The target is a HIT family protein from Vibrio.

Target sequence: LRCSPLNRALCLIWKWSVVMVVFEDDNFMVSPCRSCNIPGYLIVECKDAISSLSQLSVDAQKDLGVLLALLESAVTKTLSPEQVYCARFGESGGNLHFHVFPRSTVVTEQYLEYFPTQEALIHGPILFDWAREYYKVETKTLSQEVIVAADSVIDYLATT

Starting binder: GSEKLIVPQDELQDVLDDLQDYYSERVGDDEDVRIEVRRVRLRDGDDDNYYLIEIDVDDKDYQ

In silico complex, binder last:
């Protein structure tokens, strides 16, 4: 891909990233997912270039557990989702990271328009994958709704 | 080089959009632009939200 005016937009998508920092300590940084317009969807990323849980020190492993629980509480309090998913896959490579994903009423109602047979029991992994595609953003910028949710989480963390 | 801005809450989205437009014309094929946004307090006890925007342009061809 050569960078002409049209190709510049494509190159920028590949080379441009915005990270709004919701939480940071020596080991981890937490920020909204950049590829999806899903308010309150947070990524917990290890700052060191490691790819597995066993590569963390024992103290960092313990800190991660506490952090994930804290973020679940923050997302629950600020967005009142029907569920909070915590997931790690690792297929895309890069640093070890976890997803903290709010299954909100809005997302669930939209999902059920496409998967109405799941009204009695949501298939979490299917919803999670579907939502990331359905709310995908091409520019990898942060919408106002994502920023507002991130601020509410920051407010919660500041009081805890 | 890194650059820094401080903006109030009601300007954050517009500034991020402007930065994307600005750097879209200035980033070469071999450069990465990373923007970090941190909420900050300008004064102790200040109720207004401000955001420190740190911009880092990194040249991939050079290291």
């Amino acid at each position: 891909l050569r960078c002409s005016p049209l190709n510049r937009a494509l190159c920028l998508i590949w080379k441009w990233s915005v990270v709004m920092v919701v939480f940071e300590d020596d080991n981890f940084m937490v920020s909204p997912c950049r590829s999806c317009n899903i308010p309150g969807y947070l990524i917990v990323e290890c700052k060191d270039a490691i790819s597995s849980l066993s590569q963390l020190s024992v103290d960092a492993q313990k800190d991660l557990g506490v952090l994930l629980a804290l973020l679940e509480s923050a997302v629950t309090k600020t967005l009142s989702p029907e569920q909070v998913y915590c997931a790690r896959f690792g297929e895309s490579g890069g640093n070890l990271h976890f997803h903290v994903f709010p299954r909100s009423t809005v997302v669930t109602e939209q999902y059920l328009e496409y998967f109405p047979t799941q009204e009695a029991l949501i298939h979490g992994p299917i919803l999670f994958d579907w939502a990331r595609e359905y709310y995908k953003v091409e520019t990898k910028t942060l919408s106002q709704e994502v920023i507002v949710a991130a601020d509410s989480v920051i407010d919660y963390l500041a009081t805890t | 080089g890194s650059e820094k801005l401080i903006v109030p809450q009601d300007e954050l989205q517009d500034v991020l959009d402007d930065l994307q437009d600005y750097y879209s014309e200035r980033v070469g094929d071999d450069e990465d632009v990373r923007i970090e946004v941190r909420r900050v307090r300008l004064r102790d006890g200040d109720d207004d939200n401000y955001y420190l925007i740190e911009i880092d342009v990194d040249d991939k061809d050079y290291q």

All structures here are modeled, so every effect on binding is a prediction rather than a measurement.

What happens to binding when the starting binder takes D17→N + E36→R?

Prediction: Binding decreases, so the starting binder remains the working design. Position 17, in the binder's first helix, loses a faint touch on target T141. On its second strand, E36 grazes target V19 and M29, and arginine only adds glancing contact with target V21 and E24. These small changes do not explain the drop.

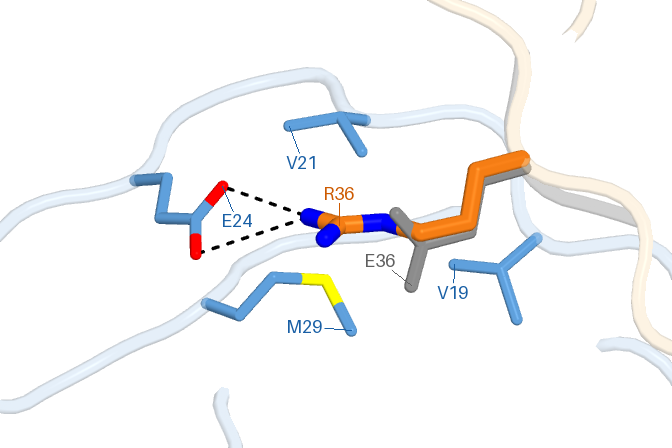
E36→R near target V19, V21, E24 and M29, with the old side chain gray, the new one orange and target residues blue. In every panel, a dashed line is a polar contact in that particular model; the discussion ignores those that don't recur across predictions.

Does V37→M + R38→L compromise binding relative to the working design?

Prediction: Yes, it compromises it. Methionine keeps this strand's backbone hydrogen bonds to target V19 and V21 and packs against target V18 as well as M20. Leucine still meets target V21 but cannot replace arginine's salt bridge to target E24. Binder E36 now sits near that same acid, so repulsion may contribute.

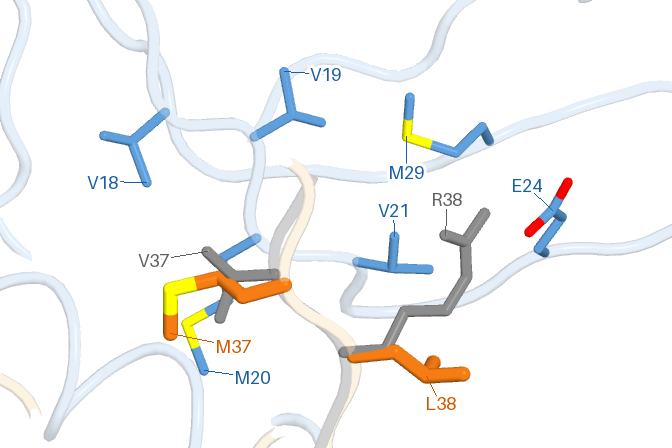
V37→M + R38→L beside target V18 to V21, E24 and M29.

Does Q20→I + D29→M + V37→Y + R39→Y favor binding or disfavor it?

Prediction: It strongly disfavors it. I20 and Y37 each reach more target residues, but binder loop position 29 loses its backbone hydrogen bond to target K15. Tyrosine at 39 gives up arginine's salt bridges to target D151 and D155 and its packing on I154. Binder L12, L16 and I35 also lose packing, suggesting a poorer overall fit.

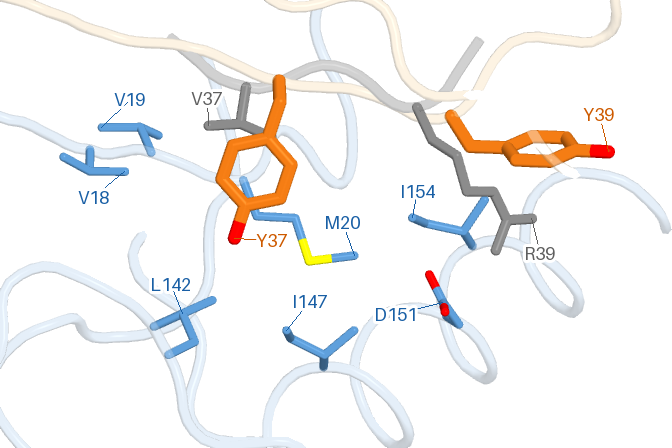
V37→Y + R39→Y with target V18 to M20, L142, I147, D151 and I154.

Does the E31→D + V37→D mutant still hold onto the target as well as the working design?

Prediction: No, it holds on far less well, and no reliable pose emerges. Binder E31 only skims target K15, whereas V37 rests against target M20 within the paired strands. Burying a charge there is the likelier problem, though the edits are not tested separately.

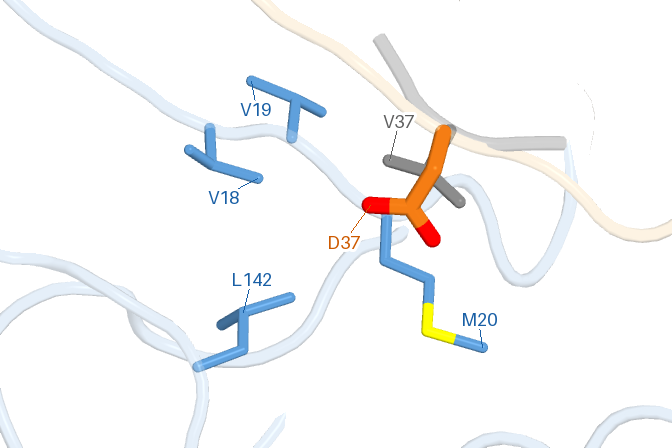
V37→D laid onto the earlier pose, near target V18 to M20 and L142.

Is Q9→H + R34→L + R39→I harmful or helpful?

Prediction: Neither, apparently, and the working design stays. Histidine preserves the helix's hydrogen bond to target D151, but the binder's strand slides by two residues. I39, without arginine's salt bridges, takes over V37's pairing with target V19 and V21, while L34 lands on target K15. This different pose may make up for the lost charge pairs.

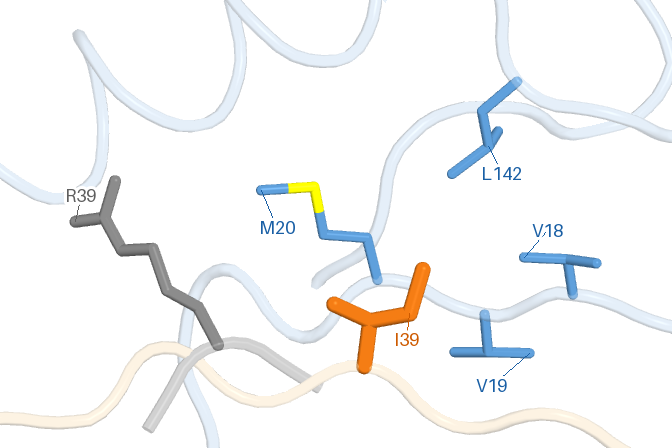
R39→I near target V18 to M20 and L142, with the old binder laid onto the new pose.

Suppose a mutant carries D29→F + E31→D + V37→R + R38→H. What happens to binding?

Prediction: Binding decreases sharply, leaving no trustworthy pose. The edits put a long, charged side chain where binder V37 meets hydrophobic target M20, and remove the arginine that pairs with target E24. Either could matter, as could the changes at 29 and 31, near target K15.

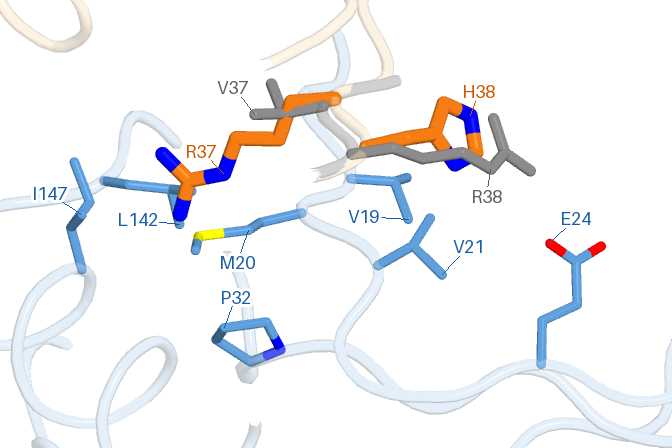
V37→R + R38→H laid onto the earlier pose, amid target V19 to V21, E24, P32, L142 and I147.

Does V33→L + R38→K weaken binding?

Prediction: Yes, severely. Yet leucine, like valine, packs on target W16 and keeps the backbone bonds to target K15 and S17, and lysine retains the salt bridge to target E24. The contacts do not account for the loss, although valine's beta-branched shape generally suits a strand better.

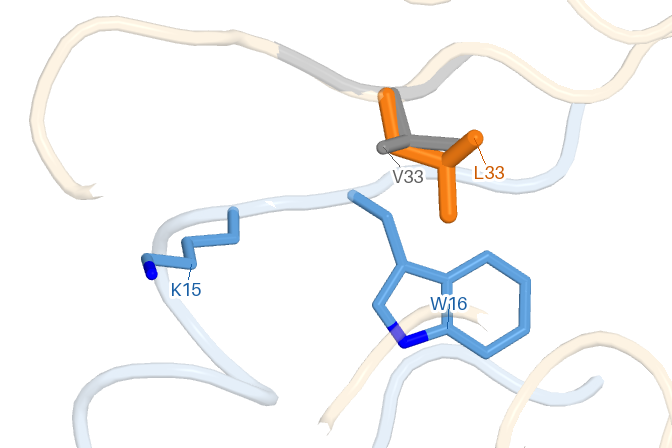
V33→L beside target K15 and W16.

Does L12→M + D30→Q + V33→W work for binding or against it?

Prediction: Heavily against it. Binder L12 packs on target I147, which methionine only brushes, and position 30 loses a marginal contact with target K15. Tryptophan at 33 still meets target W16 but drops the backbone pairing with K15, perhaps because its bulk pries that end of the strand away.

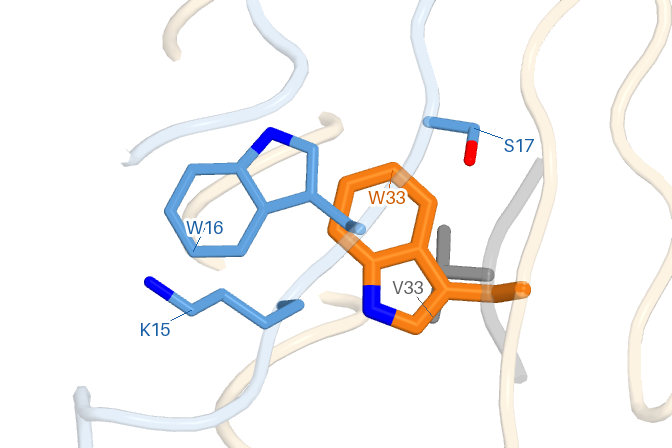
V33→W beside target K15, W16 and S17.

Does the Q9→H + L12→D + D30→A + R38→A mutant grip the target as well as the working design?

Prediction: No, much less well, and its placement is uncertain. Aspartate puts a charge where binder L12 meets hydrophobic target I147, and alanine at 38 cannot bridge to target E24. Both are more plausible causes than Q9→H, already seen in a neutral mutant, or the peripheral D30→A.

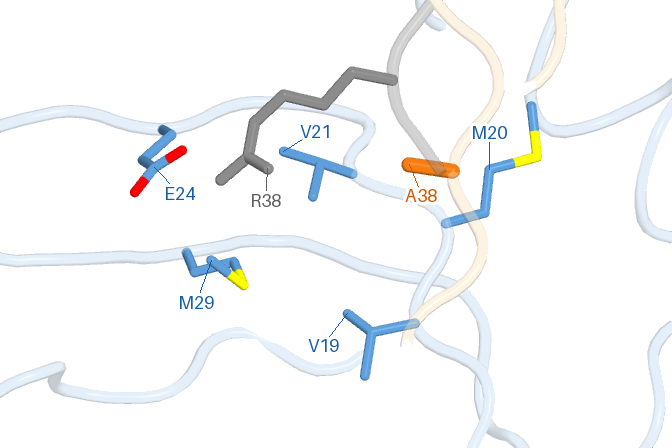
R38→A laid onto the earlier pose, near target V19 to V21, E24 and M29.

Does Q20→E + E36→R hurt or help?

Prediction: It hurts, apparently. Glutamate packs on target W16 as glutamine does, and R36 again only grazes its target neighbors. Both mutants carrying E36→R fare worse, which casts suspicion on that edit, but the contacts reveal no clear cause.

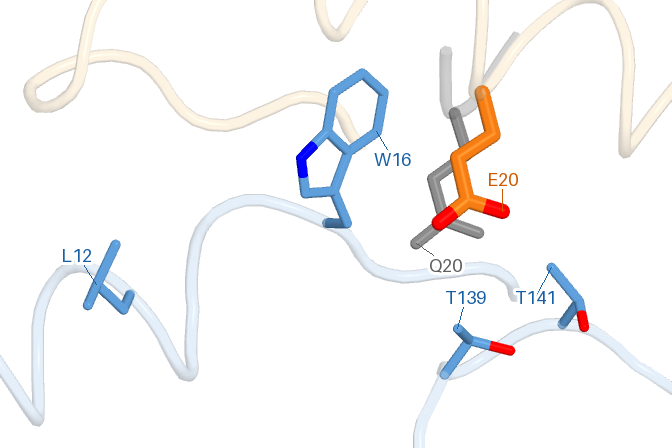
Q20→E near target L12, W16, T139 and T141.

What does Q9→A + D29→Y do to binding?

Prediction: Binding stays about level, and the working design is unchanged. Alanine forfeits the hydrogen bond to target D151. Tyrosine trades the binder loop's backbone bond to target K15 for packing on target I13. Either those bonds matter little or the new packing offsets them.

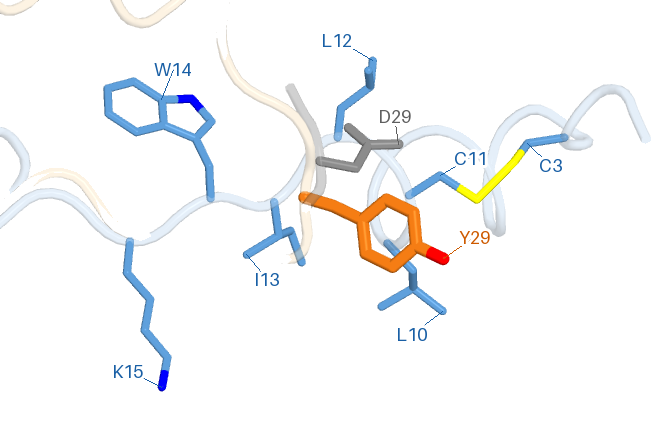
D29→Y near target C3 and L10 to K15.

Does G28→Q + D29→E + E31→A + R38→K compromise binding?

Prediction: No, it roughly matches the working design, without replacing it. The pose shifts, binder positions 28 and 29 release target K15, and A31 still skims it. K38 has only fleeting contact with target V21 and E24. Tolerance of lysine here hints that V33→L drove the loss in the earlier V33→L + R38→K mutant.

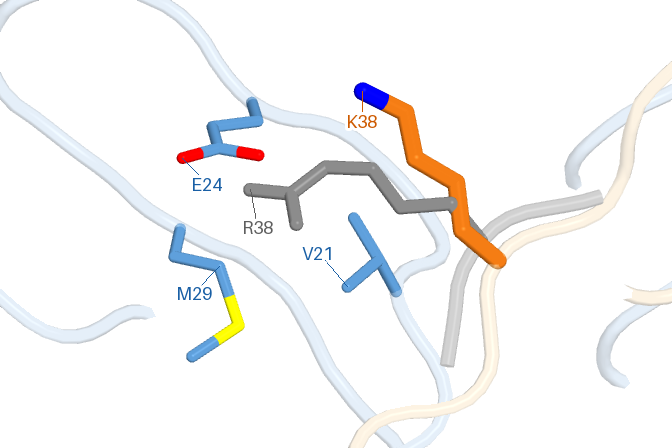
R38→K near target V21, E24 and M29.

Does Q20→M + R39→L favor or disfavor binding?

Prediction: It disfavors it. Methionine keeps target W16 and also reaches T141. Leucine packs on target D151 and I154 but loses arginine's salt bridges. Binder R41 picks up target D155 and binder N49 bonds to D151, yet in this pose those substitutes seem insufficient.

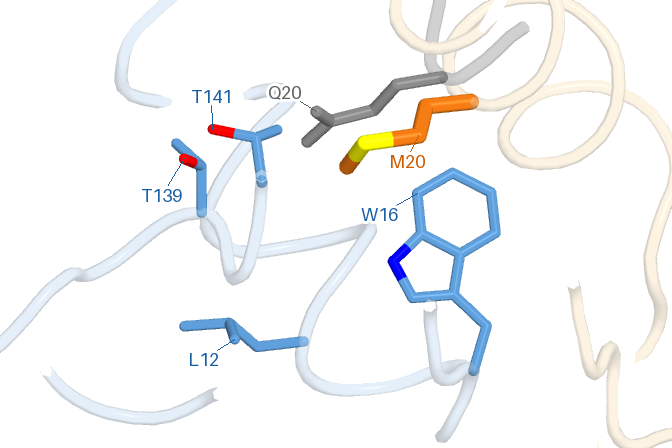
Q20→M near target L12, W16, T139 and T141.

With D29→M + E31→D + I35→L + R39→W, does the binder hold on as well as before?

Prediction: No, it holds on far less well, with no dependable pose. Tryptophan cannot reproduce binder R39's salt bridges to target D151 and D155, and leucine reshapes the strand residue lying against target W16 and V18. The edits near target K15 may also contribute.

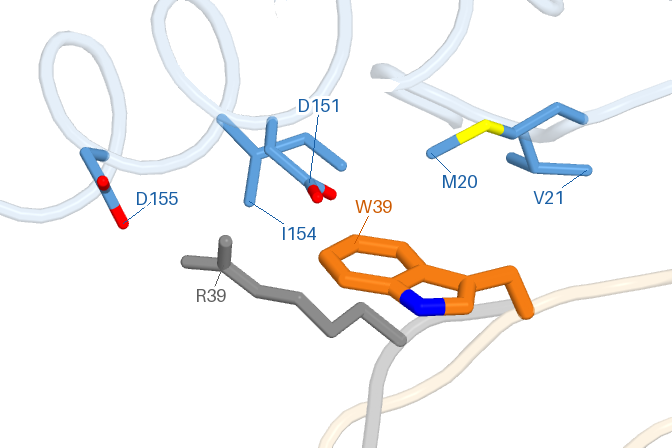
R39→W laid onto the earlier pose, near target M20, V21, D151, I154 and D155.

Is Q13→L + S24→L harmful or helpful?

Prediction: Helpful, apparently, and this mutant becomes the working design. Both edits lie in the binder's first helix. L13 exchanges a hydrogen bond to the backbone of target L142 for packing on target Q144 and I147. L24 reaches target C11 and L12, where serine had no lasting contact. Added hydrophobic burial probably helps, as may new salt bridges from binder D21 and D29 to target R8 and K15.

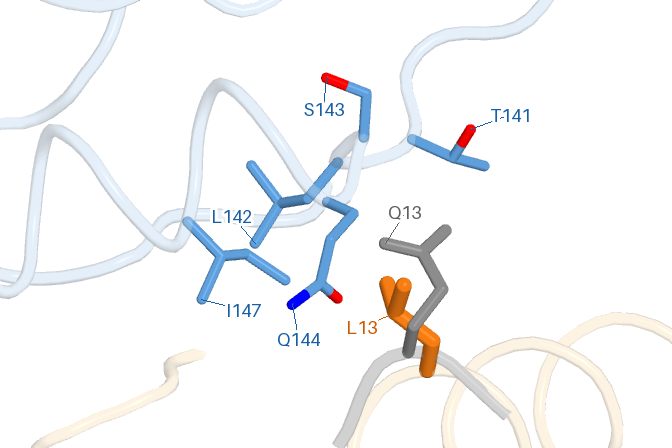
Q13→L beside target T141 to Q144 and I147.

What happens to binding on adding I35→A + D46→S + K60→I?

Prediction: Binding increases, and all three edits enter the working design. Alanine preserves isoleucine's packing on target W16 and V18 and its backbone bonds to S17 and V19. Binder loop positions 46 and 60 make little or no contact, before or after. Binder L24 now reaches target W16 and binder R34 meets target V19, so the smaller side chain may allow closer seating, though no edit is isolated.

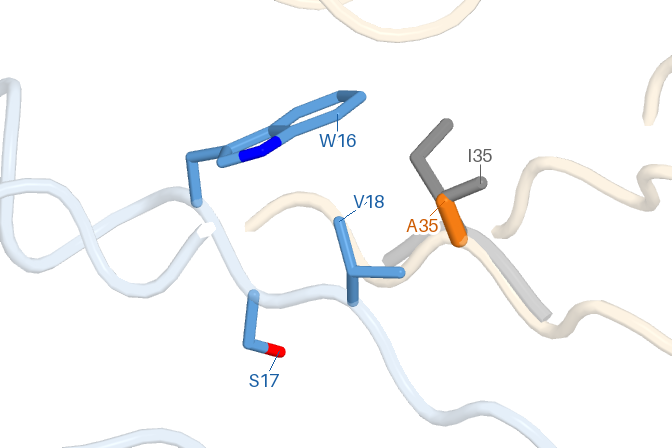
I35→A beside target W16, S17 and V18.

Does L24→W + D29→E + D30→V + V37→H compromise binding relative to this working design?

Prediction: Yes, badly, and no convincing pose is found. Tryptophan may crowd the spot binder L24 fills against target L12, K15 and W16, while histidine brings a polar ring to target M20. The loop edits are less suspect, since D29→E appeared in a neutral mutant and D30 has no steady contact.

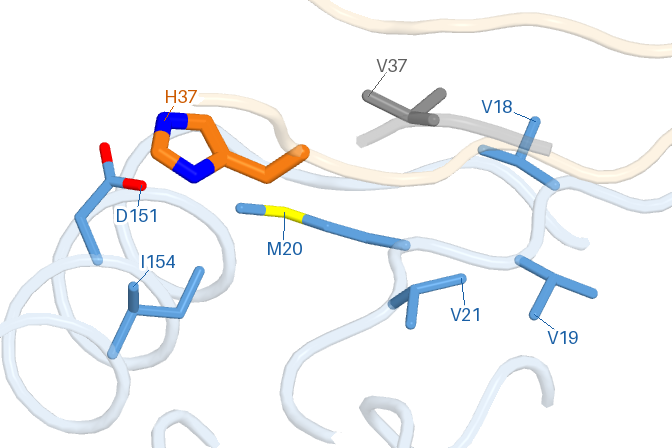
V37→H laid onto the earlier pose, near target V18 to V21, D151 and I154.

Does Q20→R + D32→E + R34→E + I55→V favor binding or disfavor it?

Prediction: It favors it, and the mutant takes over as the working design. Arginine's long side chain packs on target I13 as well as W16. Binder E34 keeps its contact with target V19 and gains a salt bridge to the target's own R34, plausibly a better charge match. E32 stays on target K15, and V55 loses a faint touch on target W16. Binder L24 also gains target I13, so credit cannot be assigned to one edit.

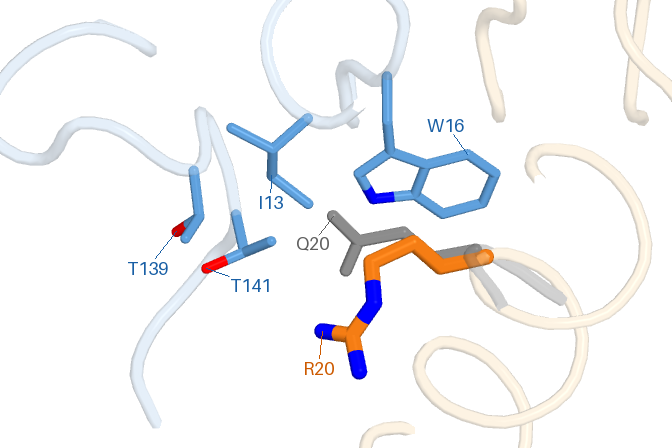
Q20→R near target I13, W16, T139 and T141.

Does the L24→S + E32→D + E34→R + Y51→F mutant hold onto the target as well as the working design?

Prediction: No, it holds on less well, and the pose shifts. Serine meets only target W14, abandoning leucine's packing on target L12, I13, K15 and W16. D32 keeps target K15, but arginine at 34 loses the salt bridge to target R34. On the binder's third strand, F51 lacks the hydroxyl that bonded to target D151 and rests on target M20 instead. These losses probably add up.

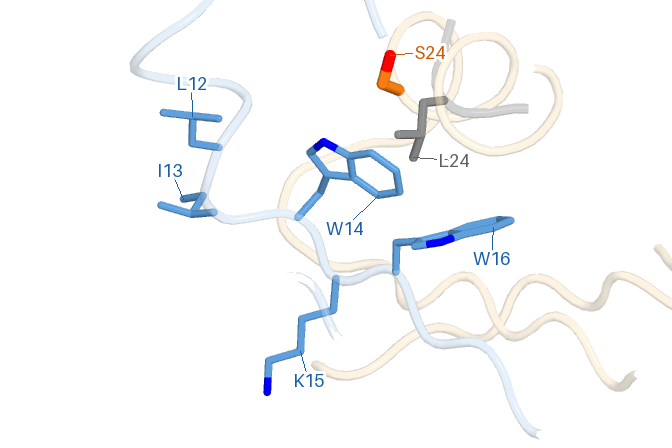
L24→S beside target L12 to W16.

The best design overall carries Q13→L + Q20→R + S24→L + D32→E + R34→E + I35→A + D46→S + I55→V + K60→I. It is predicted to bind far better than the starting binder, with a confidently modeled interface.

Final binder: GSEKLIVPQDELLDVLDDLRDYYLERVGDDEEVEAEVRRVRLRDGSDDNYYLIEVDVDDIDYQ

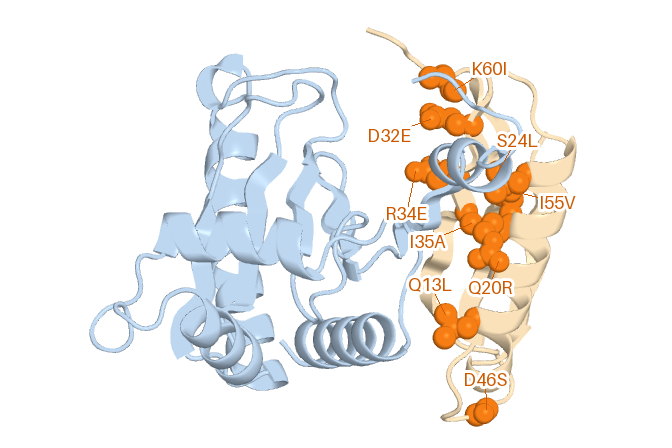
The final complex, with the target pale blue, the binder pale orange and side chains that differ from the start as orange spheres.

What does this target want from a binder?

The predictions favor a strand whose positions 33, 35 and 37 pair backbone to backbone with target K15, S17, V19 and V21. Compact nonpolar side chains suit them: valine at 33 and alanine at 35 against target W16, and valine at 37 against target M20. Along the binder's helix, they favor leucines at 12 and 13 against target I147, at 16 against V18 and at 24 against the patch around W16, which arginine at 20 also covers.

Around this core, they favor complementary polar groups: binder E34 for target R34, binder R38 for target E24, binder R39 for target D151 and D155, and binder Y51 for D151. Binder positions 9, 28 and 29 appear more forgiving.

The changes to avoid, all judged from mutants with several edits, are larger residues at 33, bulky or charged ones at 37, an acid at 12, arginine at 36, and serine or tryptophan at 24. Replacing R39 is predicted to be tolerated only in the mutant whose strand slides into a different pairing.